Q: What chemical problem does this site pose?

A: The target, a STAS domain-containing protein from Streptosporangiales, offers strands and loops where nonpolar side chains lie among charges and backbone groups. A binder must cover the greasy parts without leaving polar atoms buried and unpaired. Every structure and outcome here is computed, and none is measured.

Q: This is the target: MPATPWTCRLLATFACQHRPGVTVISVAGDLKAANADHLDAFISRARRRPGDHVVLDLSEVPFMAQTGLRVLLNVRALTRRHGGDLHLAALQESPARLLTTTGARPVLTVHHSVEAAILAAPHVSQAPPKWVVDSRTPGGRCRWPLNDLAPAPA

And this is the starting minibinder: NHHHQQQQHQQQLERLLELNDDEIEDYLKQIDELLEKNNTPQLAFMVMKYLVRAEKRYDKGEISEKSLKSIMKFAKKVKKRMEDFAKNQ

Predicted structure:
């Protein structure tokens, strides 16, 4: 099996539909060119509708390349066309600096924590929640108690 | 409570960040057993997070290519477990 940079770049992803219209996605690892398309595909599969609000928990992402930022901007654009928004939560220092230096920060919706992002997302009760996160209680609240909450932001 | 249980699992998984090449494959089997006993998507995601951190050890020169291959093979198994959670709903 050939050893290439993208075969060595794991990205952990997890999603739950916190409530109708709001999907919380947790990501861990460095967001680089080798895995950016994987994240894009995961977000597309995890949300119920293109207009659902997506809360992206970035508390475990210590680095993000410009290709990762491009994915986020594309997800934001699609989501906003359909009436939702992309919410970035718990950015670490290096990804936050990338947003500032590229001029992307003012166009992105950013929160200090996943909880703040969830509270800011509008309440919608359209379709019953389904799949991805909790096989025992589909449609229930996300069972990410403390792992979904960033450690106290630095 | 949730804080205590999550801290226990985190402490168990932190050993992946310290083990040498001779110990990694056996420890992955122990983690696999942990997942079978606690078959939840939350634990599977936590395991994946620590596998991501363990992979970075290869970039730092701390583990061999053999250990990296074991980690990647196990990560595929954990991802399949997570996909099965989603499919059964």
């Amino acid at each position: 099996m050939p050893a290439t940079p993208w075969t060595c770049r794991l990205l952990a992803t997890f999603a739950c539909q916190h409530r109708p219209g709001v999907t919380v996605i947790s990501v861990a690892g460095d967001l680089k060119a080798a895995n950016a398309d994987h994240l894009d595909a995961f977000i597309s599969r995890a949300r119920r509708r293109p207009g659902d609000h997506v809360v992206l928990d970035l508390s475990e992402v210590p680095f993000m390349a410009q290709t990762g930022l491009r994915v986020l901007l594309n997800v934001r654009a699609l989501t906003r066309r359909h009436g939702g928004d992309l919410h970035l939560a718990a950015l670490q220092e290096s990804p936050a600096r990338l947003l500032t230096t590229t001029g992307a920060r003012p166009v992105l919706t950013v929160h200090h924590s996943v909880e703040a992002a969830i509270l800011a997302a509008p309440h919608v009760s359209q379709a019953p929640p389904k799949w991805v996160v909790d096989s025992r209680t589909p449609g229930g609240r996300c069972r990410w108690p403390l792992n979904d909450l960033a450690p106290a932001p630095a | 409570n949730h804080h205590h249980q999550q801290q226990q699992h985190q402490q168990q998984l932190e050993r992946l960040l310290e083990l040498n090449d001779d110990e990694i494959e056996d420890y992955l089997k122990q983690i696999d057993e942990l997942l079978e006993k606690n078959n939840t998507p939350q634990l599977a995601f936590m395991v994946m997070k620590y596998l991501v951190r363990a992979e970075k050890r290869y970039d730092k020169g701390e583990i061999s290519e053999k250990s990296l291959k074991s980690i990647m093979k196990f990560a595929k198994k954990v991802k399949k477990r997570m996909e099965d959670f989603a499919k059964n709903q």

Each mutant is compared with the best design so far, the parent sequence. What happens with binder Thr40 to Val and Met48 to Lys?

A: Thr40, in a loop, has no lasting contact, while Met48 in helix 3 rests on target Ala12. The pair is strongly disfavored by the calculation, and no reliable complex emerges. Burying a charge against alanine is a plausible cost, though neither edit is tested alone.

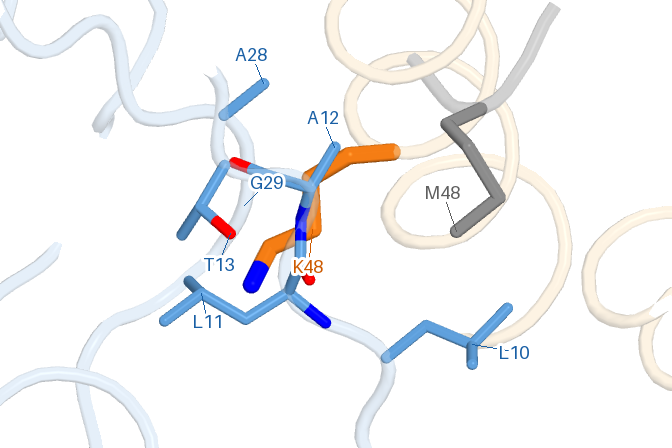
Met48 to Lys is laid onto the parent pose near target Leu10, Ala12 and Ala28, with the old side chain gray, the new one orange and target residues blue. In every panel, a dashed line is a polar contact in that particular model; the text follows the consensus of the predictions, so the two can differ.

Q: What about Phe45 to Val with Glu55 to Asn?

A: Both are in helix 3. Phe45 covers target Ala12, Thr13, Phe14 and Ser26; Glu55 lies along target Cys8, Arg9 and Leu10, hydrogen-bonding to the backbone of the latter two. Predicted binding is greatly reduced, with no dependable pose. The shorter replacements probably cannot reach the same partners.

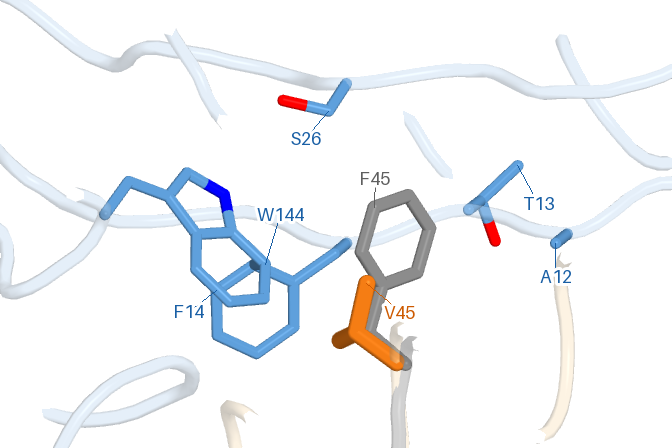
Phe45 to Val is overlaid on the parent pose beside target Ala12, Thr13, Phe14 and Ser26.

Q: And Gln10 to Val with Ala75 to Ile?

A: Gln10 in helix 1 has no regular target partner, and Ala75 in helix 4 touches target Leu10. This is a large predicted loss, leaving the binder's placement uncertain. Branched isoleucine may crowd a space that suits alanine.

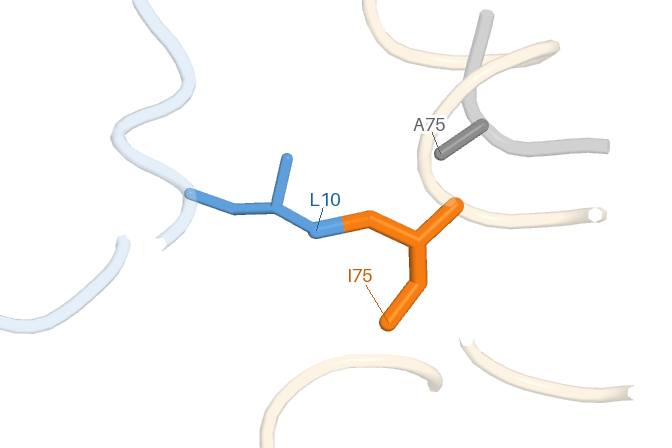
Ala75 to Ile is shown beside target Leu10.

Q: How does Pro41 to Ile with Lys49 to Arg fare?

A: In helix 3, Pro41 grazes target Phe14 and Trp144, and Lys49 leans on target Ala28. The mutant is predicted to bind more weakly. In a shifted pose, Ile41 meets Phe14, while Arg49 keeps Ala28 and forms a salt bridge with target Glu60. Binder Arg53 loses its own bridge to Glu60, so the new pairing may merely replace an existing one.

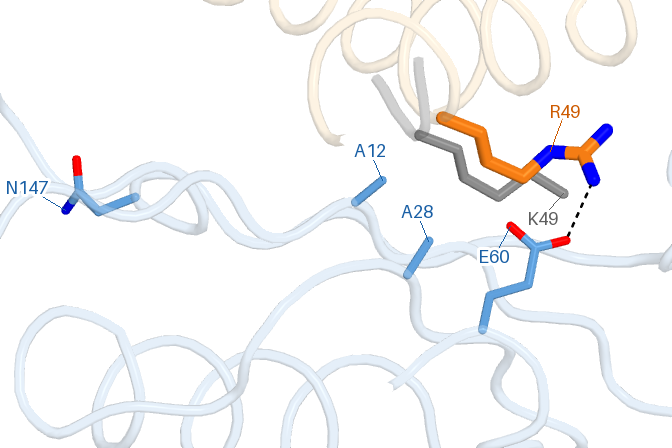
Lys49 to Arg appears with target Ala28 and Glu60.

Q: What does Glu55 to Ile do alone?

A: It replaces the glutamate that bonds to the backbone of target Arg9 and Leu10, and is predicted to be very damaging. No trustworthy pose remains. Isoleucine's side chain cannot accept hydrogen bonds, which suggests that this polar attachment matters.

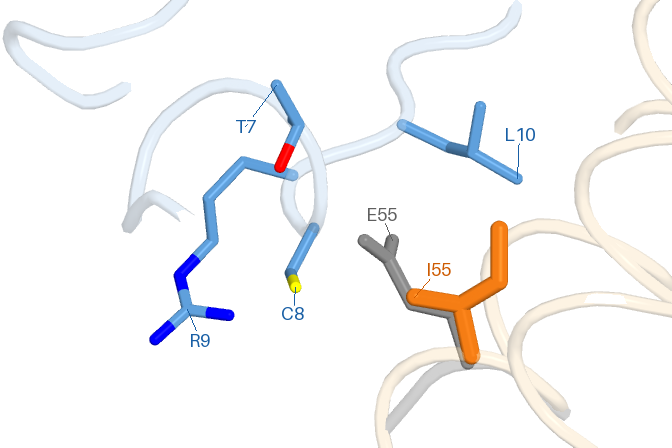
Glu55 to Ile is laid onto the parent pose by target Cys8, Arg9 and Leu10.

Q: And Glu55 to Trp with Gln89 to Met?

A: The same backbone-binding glutamate changes, along with the terminal Gln89, which has no settled contact. The calculation strongly disfavors this mutant and cannot place it reliably. Asparagine, isoleucine and tryptophan all lack glutamate's carboxylate, a likely common cause.

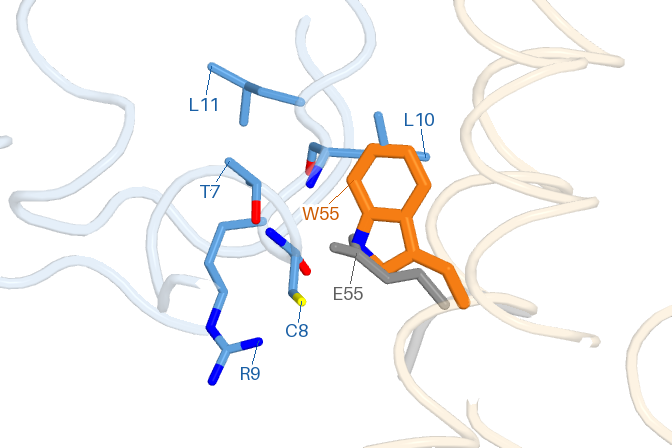
Glu55 to Trp is overlaid on the parent pose along target Thr7 to Leu11.

Q: What about Met82 to Tyr?

A: Met82 in helix 4 only brushes target Thr13 and Phe14. Predicted binding is improved, and this becomes the parent sequence. The pose adjusts, with Tyr82 against target Phe14, Phe42 and Trp144 and hydrogen-bonded to the backbone of target Ala15. Binder Gln42 also reaches Phe14. The ring probably suits this aromatic cluster, with the hydroxyl adding a polar anchor.

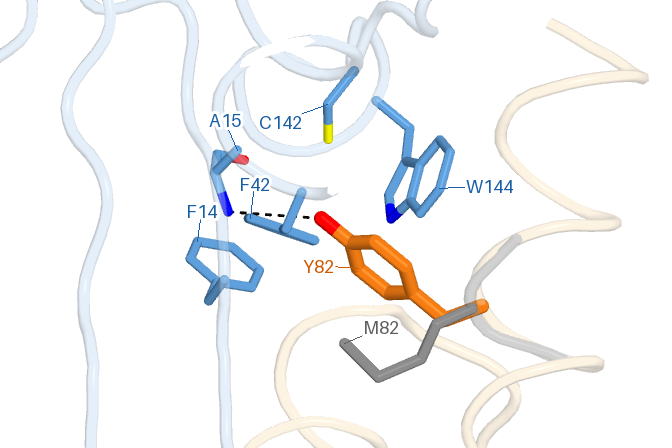
Met82 to Tyr is shown with the old binder laid onto the new pose, among target Phe14, Ala15, Phe42 and Trp144.

Q: What follows from Phe45 to Leu with Met48 to Trp?

A: Both original residues touch target Ala12, and Phe45 extends across the neighboring strand surface. The result is a large predicted loss with no credible complex. Leucine may cover too little, or tryptophan may need too much room.

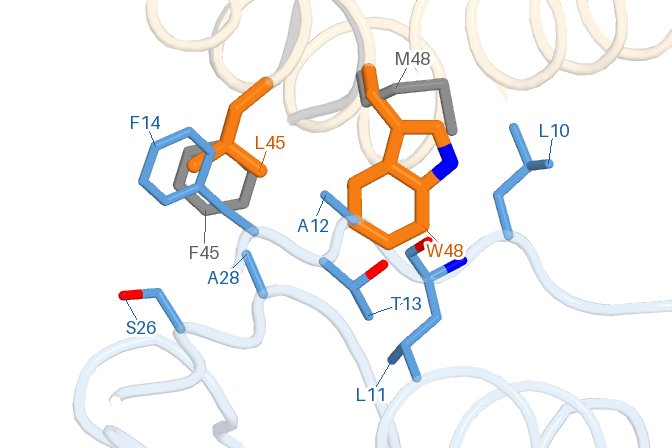
Phe45 to Leu and Met48 to Trp are laid onto the parent pose near target Ala12, Phe14 and Ser26.

Q: And Lys56 to Phe with Phe85 to His?

A: Lys56 in helix 3 pairs with target Asp30, while Phe85 in helix 4 makes no persistent target contact. Predicted binding is sharply reduced, and the arrangement is unresolved. Losing the salt bridge is a reasonable explanation, although His85 could also disturb the binder itself.

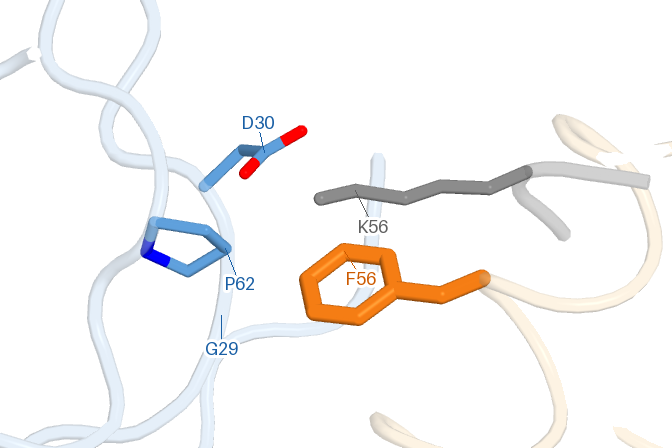
Lys56 to Phe appears beside target Gly29, Asp30 and Pro62.

Q: How about Val52 to Ile with Ala75 to Ile?

A: Val52 in helix 3 touches target Leu10 and Leu11, and Ala75 also meets Leu10. The pair is predicted to be highly damaging. Both isoleucines reach Leu10, and Ile52 touches target Ala12, but the binder moves. Its Glu55 loses the bond to Leu10's backbone, and its Tyr82 loses target Phe14 and Ala15. Extra bulk may pry the interface apart; both mutants containing Ile75 fare badly, though neither isolates it.

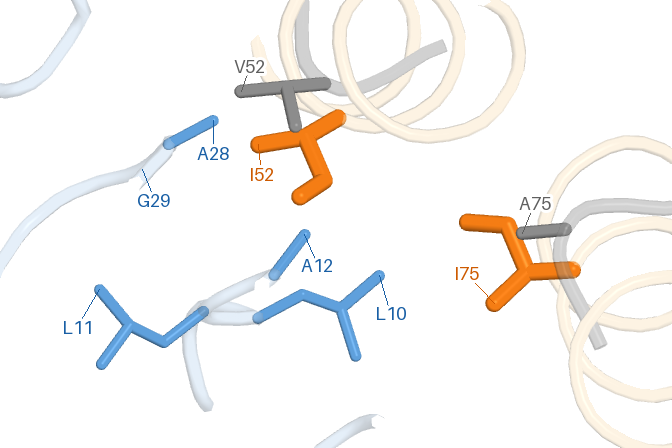
Val52 to Ile and Ala75 to Ile are shown with target Leu10, Leu11 and Ala12.

Q: What happens with Met48 to Leu and Tyr82 to Phe?

A: Met48 sits on target Ala12, and Tyr82 holds the target's aromatic cluster and Ala15 backbone. The mutant is favored by the calculation and becomes the parent sequence. In a new pose, Leu48 spans target Ala12 and Leu149, while Phe82 lies against target Asn147 and Asp148. The backbone of binder Pro41 bonds to Asn147, and binder Glu55 bonds to the backbone of target Cys8, though binder Ala75 leaves target Leu10. Engaging the target's Asn147 to Leu149 strand may outweigh the lost contacts, but neither edit can take sole credit.

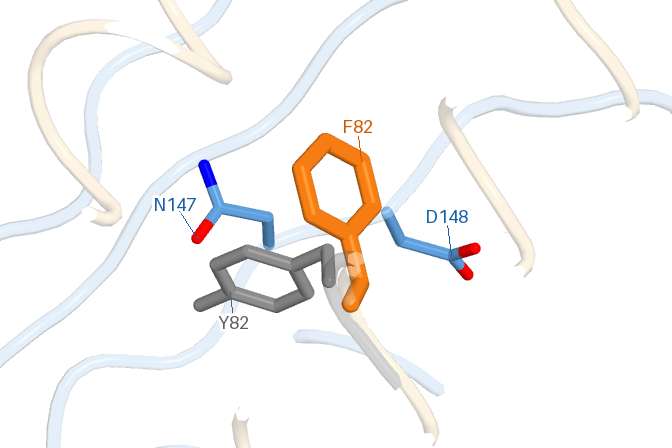
Tyr82 to Phe is shown by target Asn147 and Asp148, with the old binder laid onto the new pose.

Q: And Met72 to Glu with Phe82 to Ala?

A: In helix 4, Met72 contacts target Leu10 and Pro153, and Phe82 contacts target Asn147 and Asp148. This mutant is predicted to bind more tightly, so both edits carry forward. Glu72 keeps Leu10 and Ala82 keeps Asn147. Binder Lys79 now rests against target Leu149 instead of bonding to its backbone, and binder Glu55 loses target Cys8. These contacts do not readily explain the gain.

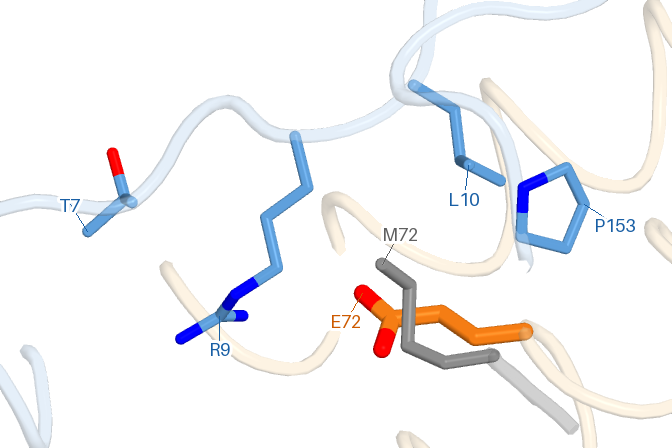
Met72 to Glu appears among target Thr7, Arg9, Leu10 and Pro153.

Q: What about Asp59 to Tyr with Ala82 to Leu?

A: Asp59 in helix 3 now skims target Thr7 and Cys8, and Ala82 touches target Asn147. A large predicted loss follows, without a convincing pose. The cause is unclear: position 82 accepts larger rings in earlier parent sequences, so leucine's size alone is a poor explanation.

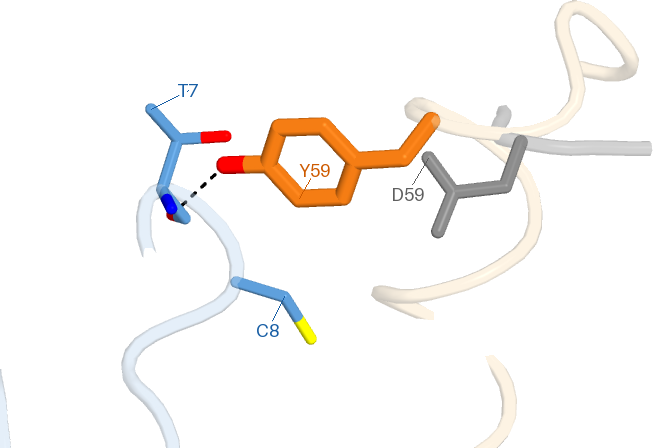
Asp59 to Tyr is shown near target Thr7 and Cys8.

Q: How does Pro41 to Tyr with Lys76 to Ile fare?

A: Pro41 lies against target Pro145 and bonds through its backbone to target Asn147. Lys76 in helix 4 scarcely reaches target Leu149. The mutant is predicted to bind far more weakly. Tyr41 touches target Phe14 and Pro145 but lacks the Asn147 bond, and Ile76 finds no stable partner. As the pose moves, binder Leu48, Lys79 and Ala82 lose target Ala12, Leu149 and Asn147, respectively. Proline may help seat the start of helix 3.

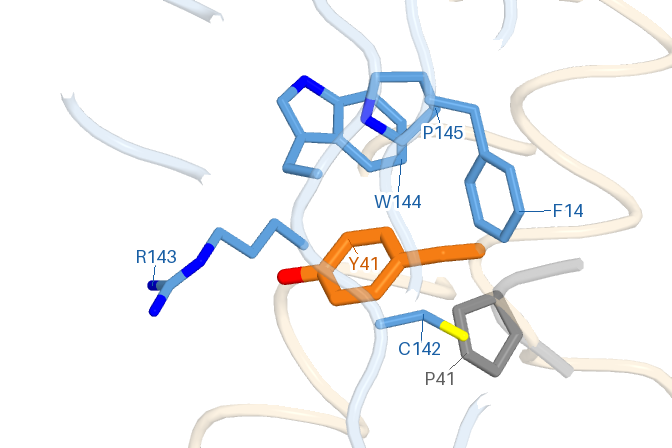
Pro41 to Tyr is shown near target Phe14, Trp144 and Pro145, with the old binder laid onto the new pose.

Q: And Pro41 to Ala with Arg53 to Gln?

A: Pro41 holds target Pro145 and Asn147, while Arg53 in helix 3 bridges to target Glu60. The calculation heavily disfavors the pair. Ala41 touches target Phe14 and Pro145 without the Asn147 bond, and Gln53 has no consistent contact. Binder Lys49 takes over Glu60 in the shifted pose, but binder Lys79 loses its salt bridge to target Asp148, and binder Leu48 leaves target Ala12. Losing proline's rigidity, arginine's charge or both could be responsible.

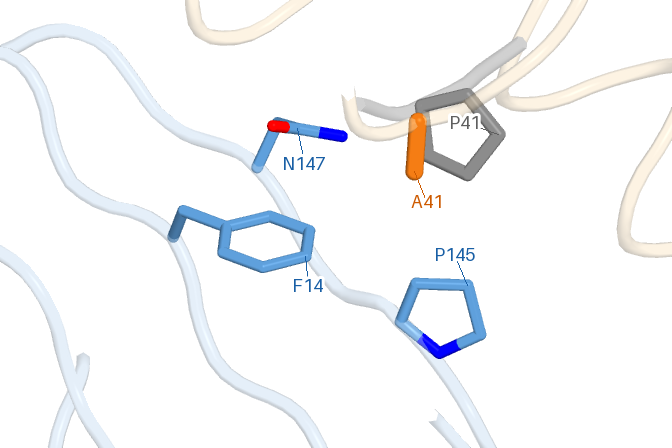
Pro41 to Ala appears with target Phe14, Pro145 and Asn147.

Q: Which design comes out best overall?

A: The one carrying Met48 to Leu, Met72 to Glu and Met82 to Ala. It is a large predicted gain over the start, with a confidently modelled interface.

Its sequence is: NHHHQQQQHQQQLERLLELNDDEIEDYLKQIDELLEKNNTPQLAFMVLKYLVRAEKRYDKGEISEKSLKSIEKFAKKVKKRAEDFAKNQ

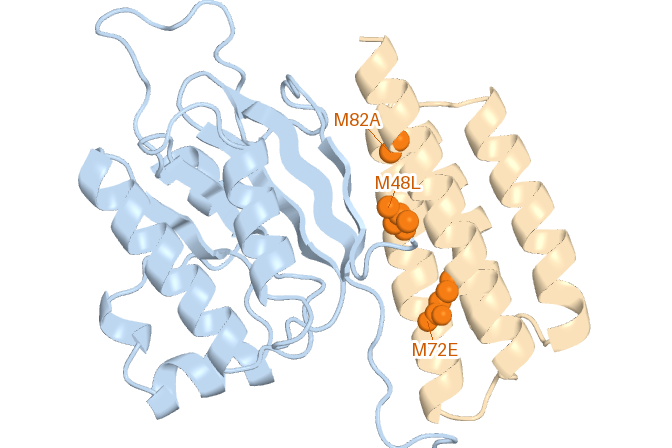
The final complex has the target in pale blue, the binder in pale orange and side chains that differ from the start as orange spheres.

Q: So what does this target want from a binder?

A: The predictions favor a closely fitted nonpolar face on helix 3: aromatic Phe45 over target Ala12 to Phe14, Leu48 between target Ala12 and Leu149, and compact Val52 on target Leu10. Around it, they favor Glu55 bonding to the target backbone, positive Arg53 and Lys56 facing target Glu60 and Asp30, and Pro41 beside target Pro145 and Asn147. Helix 4 contributes Glu72 on target Leu10, Lys79 paired with target Asp148, and Ala82, at a position that also accepts aromatic rings.

The clearest thing to avoid is replacing Glu55 with a nonpolar residue. Less directly, the paired edits argue against shrinking Phe45, placing a charge or a large ring at binder position 48, enlarging Val52 and Ala75, replacing Pro41, or removing the positive charges that meet the target's acids.